User: The binder covers a largely helical face of the DUF1311 domain-containing protein from the Burkholderia cepacia complex.

The target sequence is MLYFLSIGAVEAAEPNCVRAESSQEIFECSRGAREGAVRAVTLSYKNLLNRIQMQYVNDAALGVDFSKLAASSHKYWVIHTEKDCRIEAFDIEPGTQAYETTVNHCVARKSVERTTYLDSLVR

The starting 87-residue minibinder is DDIDTSKFTQEGLQAYLNFLIALASLDAEDVGPDDPEFQKALADFEKKTGVKVGDPNDPANENNPGYPSLRELVAFLASRPPKPPKQ

Backbone model:
Amino acid sequence: MLYFLSIGAVEAAEPNCVRAESSQEIFECSRGAREGAVRAVTLSYKNLLNRIQMQYVNDAALGVDFSKLAASSHKYWVIHTEKDCRIEAFDIEPGTQAYETTVNHCVARKSVERTTYLDSLVR
Amino acid sequence: DDIDTSKFTQEGLQAYLNFLIALASLDAEDVGPDDPEFQKALADFEKKTGVKVGDPNDPANENNPGYPSLRELVAFLASRPPKPPKQ
């Protein structure tokens, strides 16, 4: 029975993000929001490449040209977003949870906006 | 770091599109380049185009013309926190 004394020590206990109150909970919730939004925008970008592939099935050279342009645009959007979110957090000490929380929310917000834009392309 | 596609066959162009989608899928699913579906798309791309993309897990391939740009693209699409500089 003694080997069960660590009952309830679940290493990945999810925070209650509806009522996140501590700075640790707020940080963890911001990381989750970023991860979800980044996954969604990456899926949106993948789906755009799929739509280009289908629309240009009879002109693969033009489809590749479009897809290379989309890839370049998305790469620069990622870089630009990272820099703008560091600007937004500039007056916060780097390496703190407050800094990372601010960056995470910024990236999440911009990722949602980008998703809307990408989903509008090649309809 | 654009791959020159001007000499690709139709089959090679299609393999390249599939490879770009597979690369975006790595990022969307938060999986590494050892993912079997990605490795199949990479192998098909290399076979049909003759372009050689170095093993992304092999540091010696950082100077391979195809290798650094593909790895960088995956990292940028993930929007992951930057790692400390190695130096």

What holds them together?

Model: Binder helix 1 lies along the target's T42, K46, Q53, V64 and S67. The binder's N-terminal loop meets target K68, and helix 3 reaches target K75 and V78. Every structure and outcome here is computed, and none is measured. Each variant is compared with the reference, the best design so far.

User: What happens with L20D/I21T/A28Y/S79Y?

Model: The modelled interface deteriorates sharply, leaving no reliable placement for the binder. Originally, binder L20 rests against target S67, I21 against K46, L49 and N50, and A28 against T42, while S79 makes no lasting contact. Making helix 1 more polar may hurt, but the mutations cannot be separated.

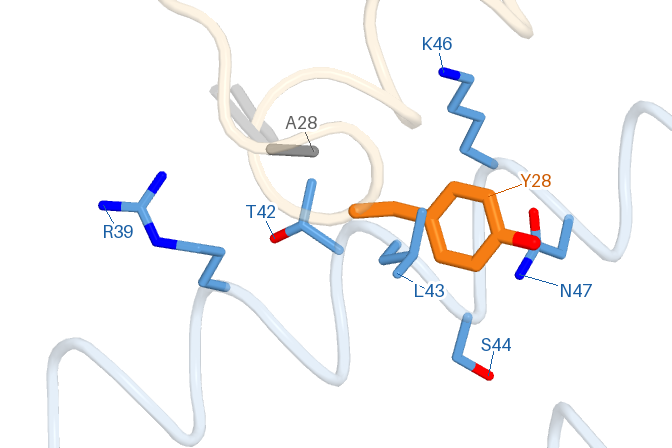
A28Y laid onto the earlier pose near target T42, L43 and K46, with the old side chain gray, the new orange and target residues blue. Throughout, dashed lines are the polar contacts of just the one model drawn; the text follows the consensus of the predictions, so the two can differ.

User: And S69A?

Model: It is more likely to bind, by the model, and becomes the reference. Neither side chain at this helix 3 position holds a contact with the target. Elsewhere, binder L17 gains target G63 and binder I21 loses target K46. The contacts hardly explain the gain; alanine may stabilize the helix.

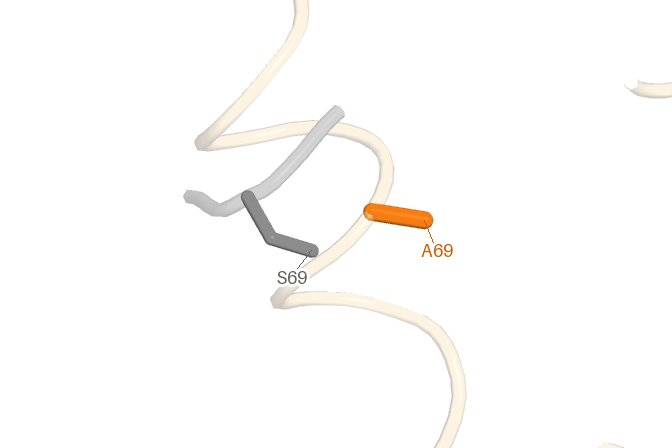
S69A, with no target residue close enough to draw.

User: How does Q10L/N18Q/E29D/F76V fare?

Model: The modelled interface deteriorates. In binder helix 1, the shorter D29 loses the salt bridge to target K46, Q18 retains the hydrogen bond to Q53, and position 10 still only grazes A60. In helix 3, V76 keeps target V78 but trades H74 for K75. The lost bridge and aromatic ring are both suspects.

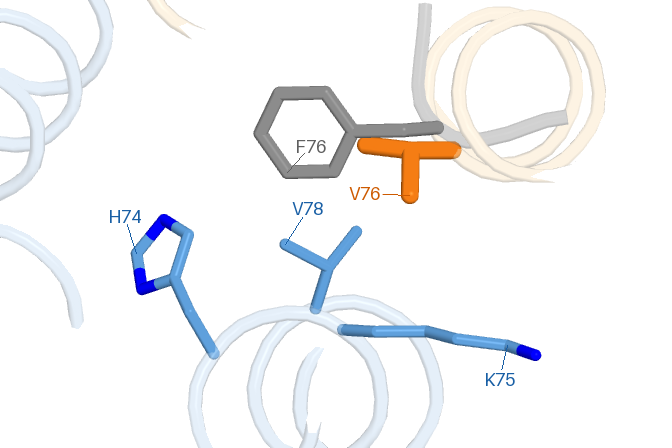
F76V beside target H74, K75 and V78.

User: What about S25L?

Model: By the model, it is far less likely to bind. Binder S25, in helix 1, hydrogen-bonds to target K46; leucine still touches that lysine but has no hydroxyl to offer. Other contacts shift, with binder L17 exchanging target G63 for Q53 and L20 leaving target S67, so the missing bond may not be the whole cause.

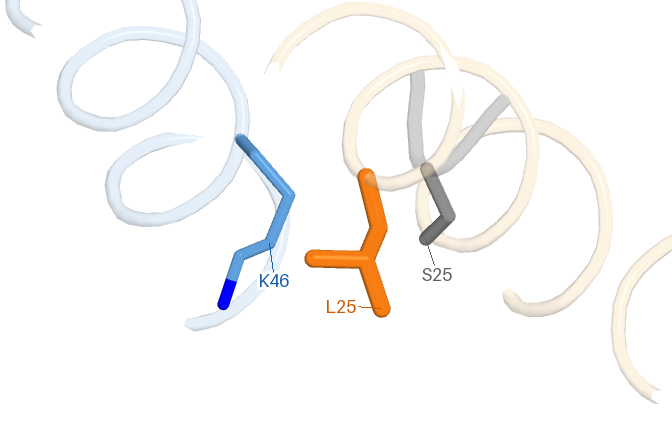
S25L beside target K46.

User: What does Q14E/L17A/L20R/A28D do?

Model: The modelled interface deteriorates severely, and no dependable binding arrangement emerges. In the reference, binder L17 covers target G63 and V64, L20 meets S67, A28 meets T42, and Q14 is peripheral. Shrinking one leucine and adding charges plausibly spoils the nonpolar face of helix 1.

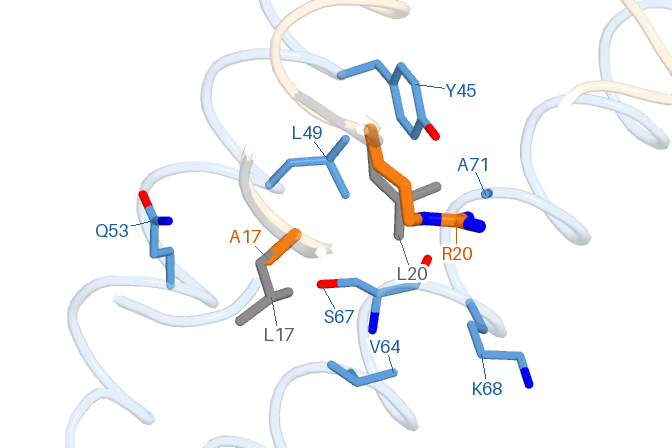
L20R and L17A laid onto the earlier pose near target L49, V64 and S67.

User: And A28L?

Model: The modelled interface holds level, and the reference stays. Where alanine touches target T42, leucine also reaches R39 and L43. This end of helix 1 appears to have room, but filling it brings no advantage.

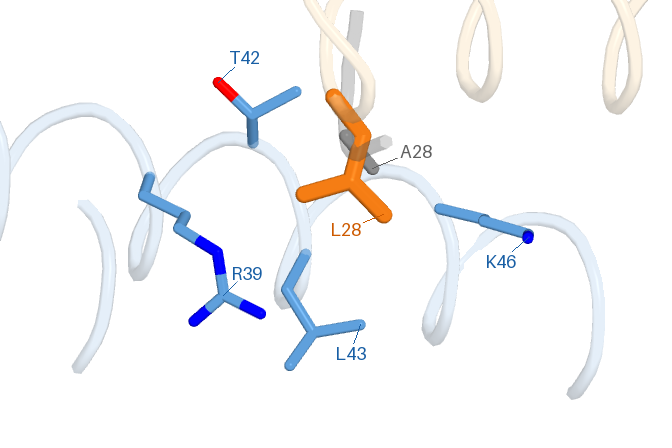
A28L among target R39, T42, L43 and K46.

User: What comes of L13S/L17M/E72Q/S79R?

Model: The modelled interface improves, making this the reference. Flexible binder M17 keeps target G63 and V64 and adds Q53 and A60, while the smaller S13 retains A60 but gives up A61 and V64. In helix 3, Q72 touches target K75 without the former salt bridge, and R79 forms one with target E82, which serine only skims. These mutations share the credit.

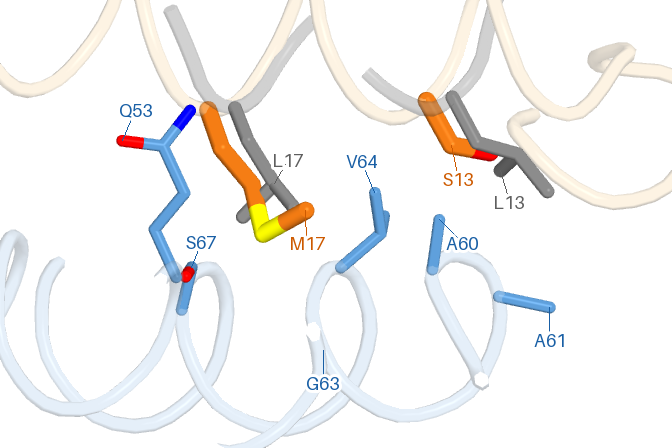
L17M and L13S near target Q53, A60, G63 and V64.

User: How about M17F?

Model: Binding becomes less likely, by the model. The ring keeps target Q53 but leaves A60, G63 and V64 for L49 and N50. Binder S13 also loses target A60, and N18 its hydrogen bond to Q53. A rigid ring apparently fits methionine's site poorly.

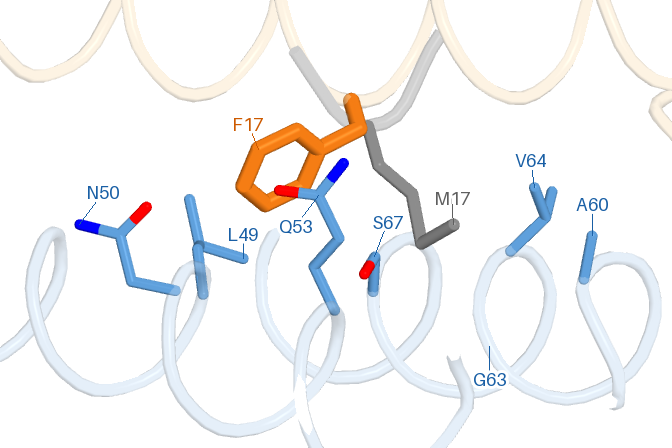
M17F among target L49, N50, Q53 and V64.

User: What happens with R79F/P85Q/Q87S?

Model: This variant is more likely to bind, by the model, and takes over as reference. Binder F79 gives up the salt bridge but nestles among target V38, W77, V78, T81, E82 and V107, with a backbone hydrogen bond to R34. In the binder's tail, Q85 loses proline's contacts with target F27 and G95, and S87 stays clear. Burying the ring in a largely nonpolar pocket is a plausible cause, though it is not isolated.

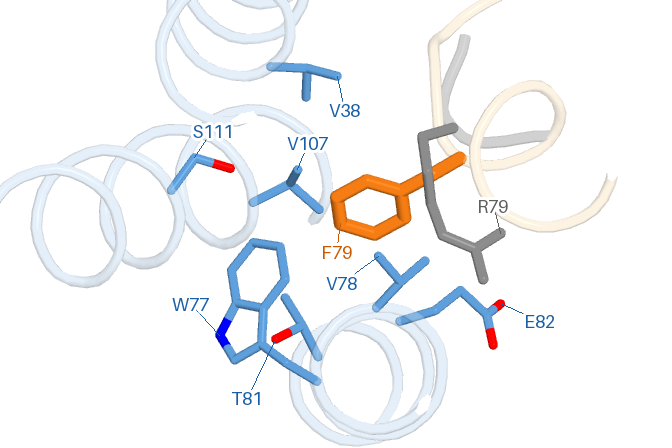
R79F among target V38, W77, V78, T81 and V107.

User: What does S25L do on this reference?

Model: The modelled interface is essentially unchanged, so the mutation is not kept. The hydrogen bond to target K46 again disappears, while binder E29 gains a salt bridge to target R39. That bridge or the mutations adopted meanwhile may compensate; the cost of losing serine seems to depend on context.

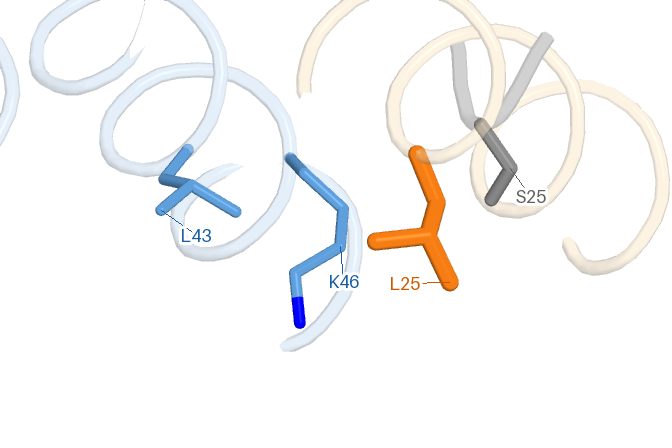
S25L near target L43 and K46.

User: And N18R?

Model: It is about as likely to bind, by the model, and the reference stands. Binder N18 hydrogen-bonds to target Q53, whereas arginine only brushes it, and binder Q72 loses target K75. The bond to Q53 looks dispensable here.

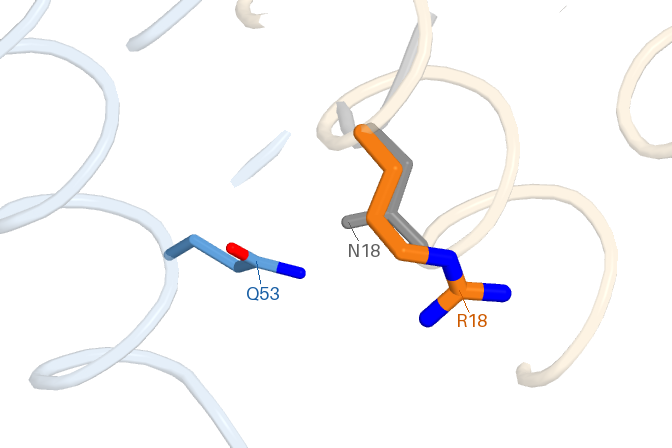
N18R beside target Q53.

User: What about F79Y?

Model: The modelled interface comes out about even, so phenylalanine stays. Yet tyrosine holds none of its pocket contacts consistently, and binder F76 loses target Y45. The hydroxyl may suit the pocket poorly, but the contacts do not explain the even outcome, which cautions against crediting F79 alone for the earlier gain.

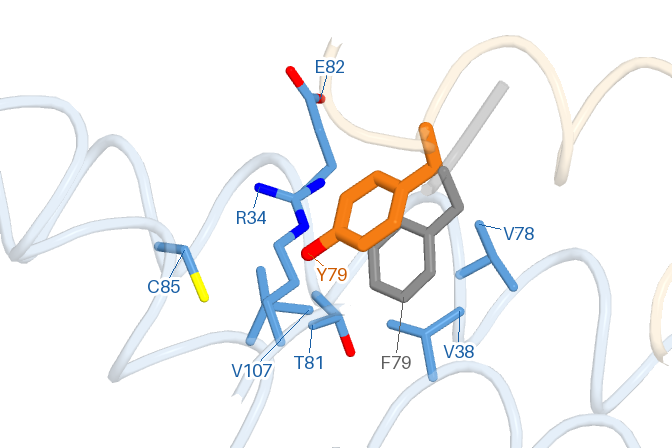
F79Y near target R34, V38, V78 and E82.

User: How does Q10A/M17F/F76L fare?

Model: The modelled interface deteriorates. Binder F17 again turns from target A60, G63 and V64 toward L49 and N50. Binder L76 only skims target H74 and V78 and loses Y45, while A10 drops faint contacts with V57 and A60. M17F is unfavorable alone on an earlier reference, so the cost of the others is uncertain.

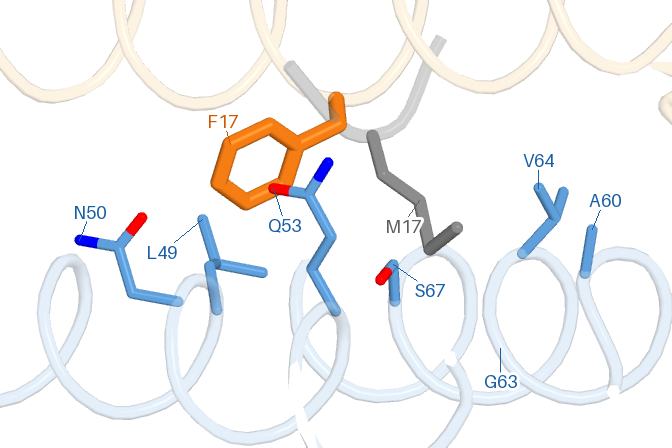
M17F near target L49, N50, Q53 and G63.

User: And M17L?

Model: Restoring leucine makes binding less likely, by the model. It keeps target Q53, G63 and V64 but misses A60; binder Q72 also loses target K75, and F79 loses E82. This single mutation suggests that methionine's longer, unbranched side chain contributes in its own right.

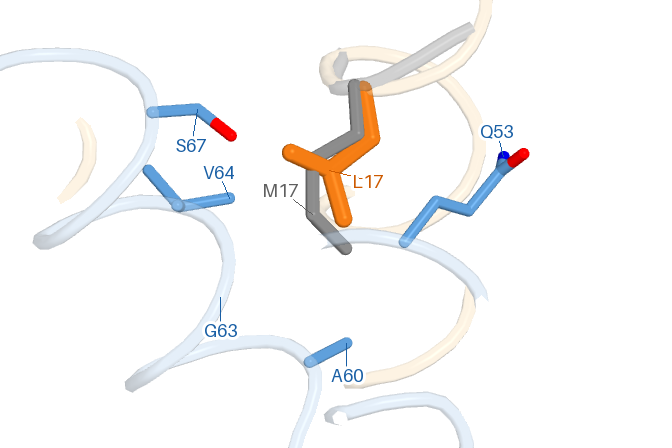
M17L near target Q53, A60, G63 and V64.

User: What does Q14I/A24E/P82D/P84Y do?

Model: The modelled interface deteriorates, despite a new salt bridge from binder D82 to target R31 in place of a backbone hydrogen bond. Binder Y84 loses proline's contact with R31, and I14 stays marginal. Binder E24 still meets target Y45 and K46, but L20 leaves target S67, A28 leaves T42, and N18 loses its bond to Q53. The larger glutamate may displace helix 1, or losing prolines may loosen the tail.

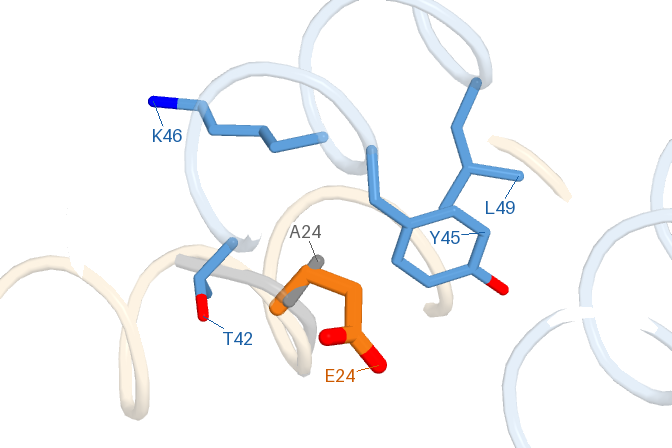
A24E among target T42, Y45, K46 and L49.

User: What about M17F/S25L/D27R?

Model: It is much less likely to bind, by the model, with no trustworthy pose. In the reference, binder M17 spans target Q53 to V64, S25 bonds to K46, and D27 touches T42. Arginine may be repelled by target R39 and K46, compounding the ring's poor fit, but its effect is not isolated.

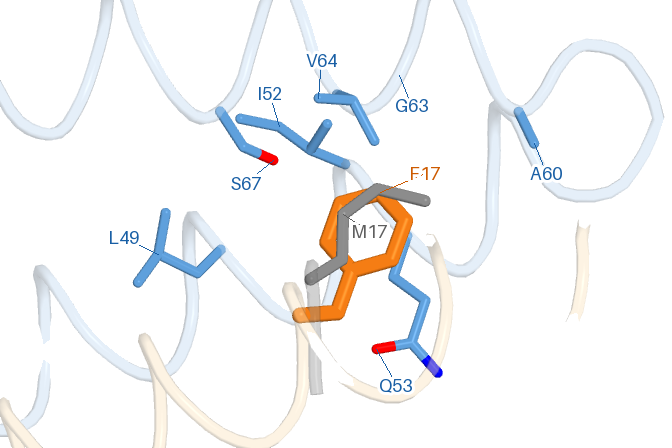
M17F laid onto the earlier pose near target Q53, A60, G63 and V64.

User: Which design comes out best, and what does this target want?

Model: The best carries L13S/L17M/S69A/E72Q/S79F/P85Q/Q87S. Its interface is confidently predicted, and by the model it is far more likely to bind than the start.

Its sequence is DDIDTSKFTQEGSQAYMNFLIALASLDAEDVGPDDPEFQKALADFEKKTGVKVGDPNDPANENNPGYPALRQLVAFLAFRPPKPQKS

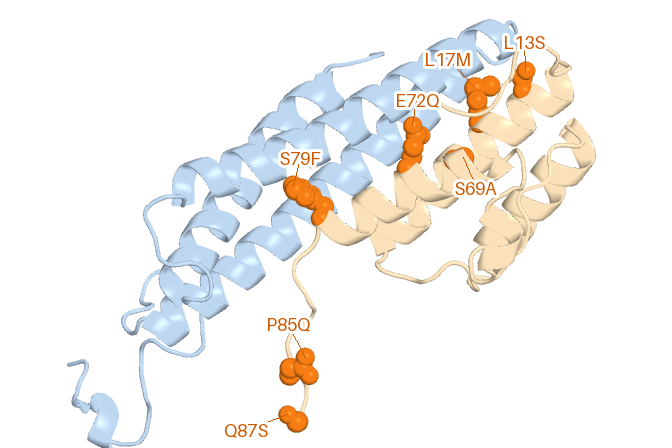
The final complex, with the target pale blue, the binder pale orange and side chains that differ from the start as orange spheres.

The predictions favor a largely nonpolar face on binder helix 1. The clearest preference is methionine at 17, spanning target Q53, A60, G63 and V64, over leucine or phenylalanine. They also favor keeping L20, I21 and a small A24 against target S67, L49 and Y45, although these positions change only alongside others. Serine at 25 is the safer partner for target K46, while position 18 tolerates arginine and 28 tolerates leucine.

On helix 3, the predictions favor alanine at 69 and, less certainly, aromatic rings at 76, against target Y45, H74 and V78, and at 79, where phenylalanine occupies the pocket around target V38, W77 and V107. They weigh against combinations that crowd new charges onto the contact face of helix 1, and extra contacts or salt bridges alone do not ensure a better modelled interface.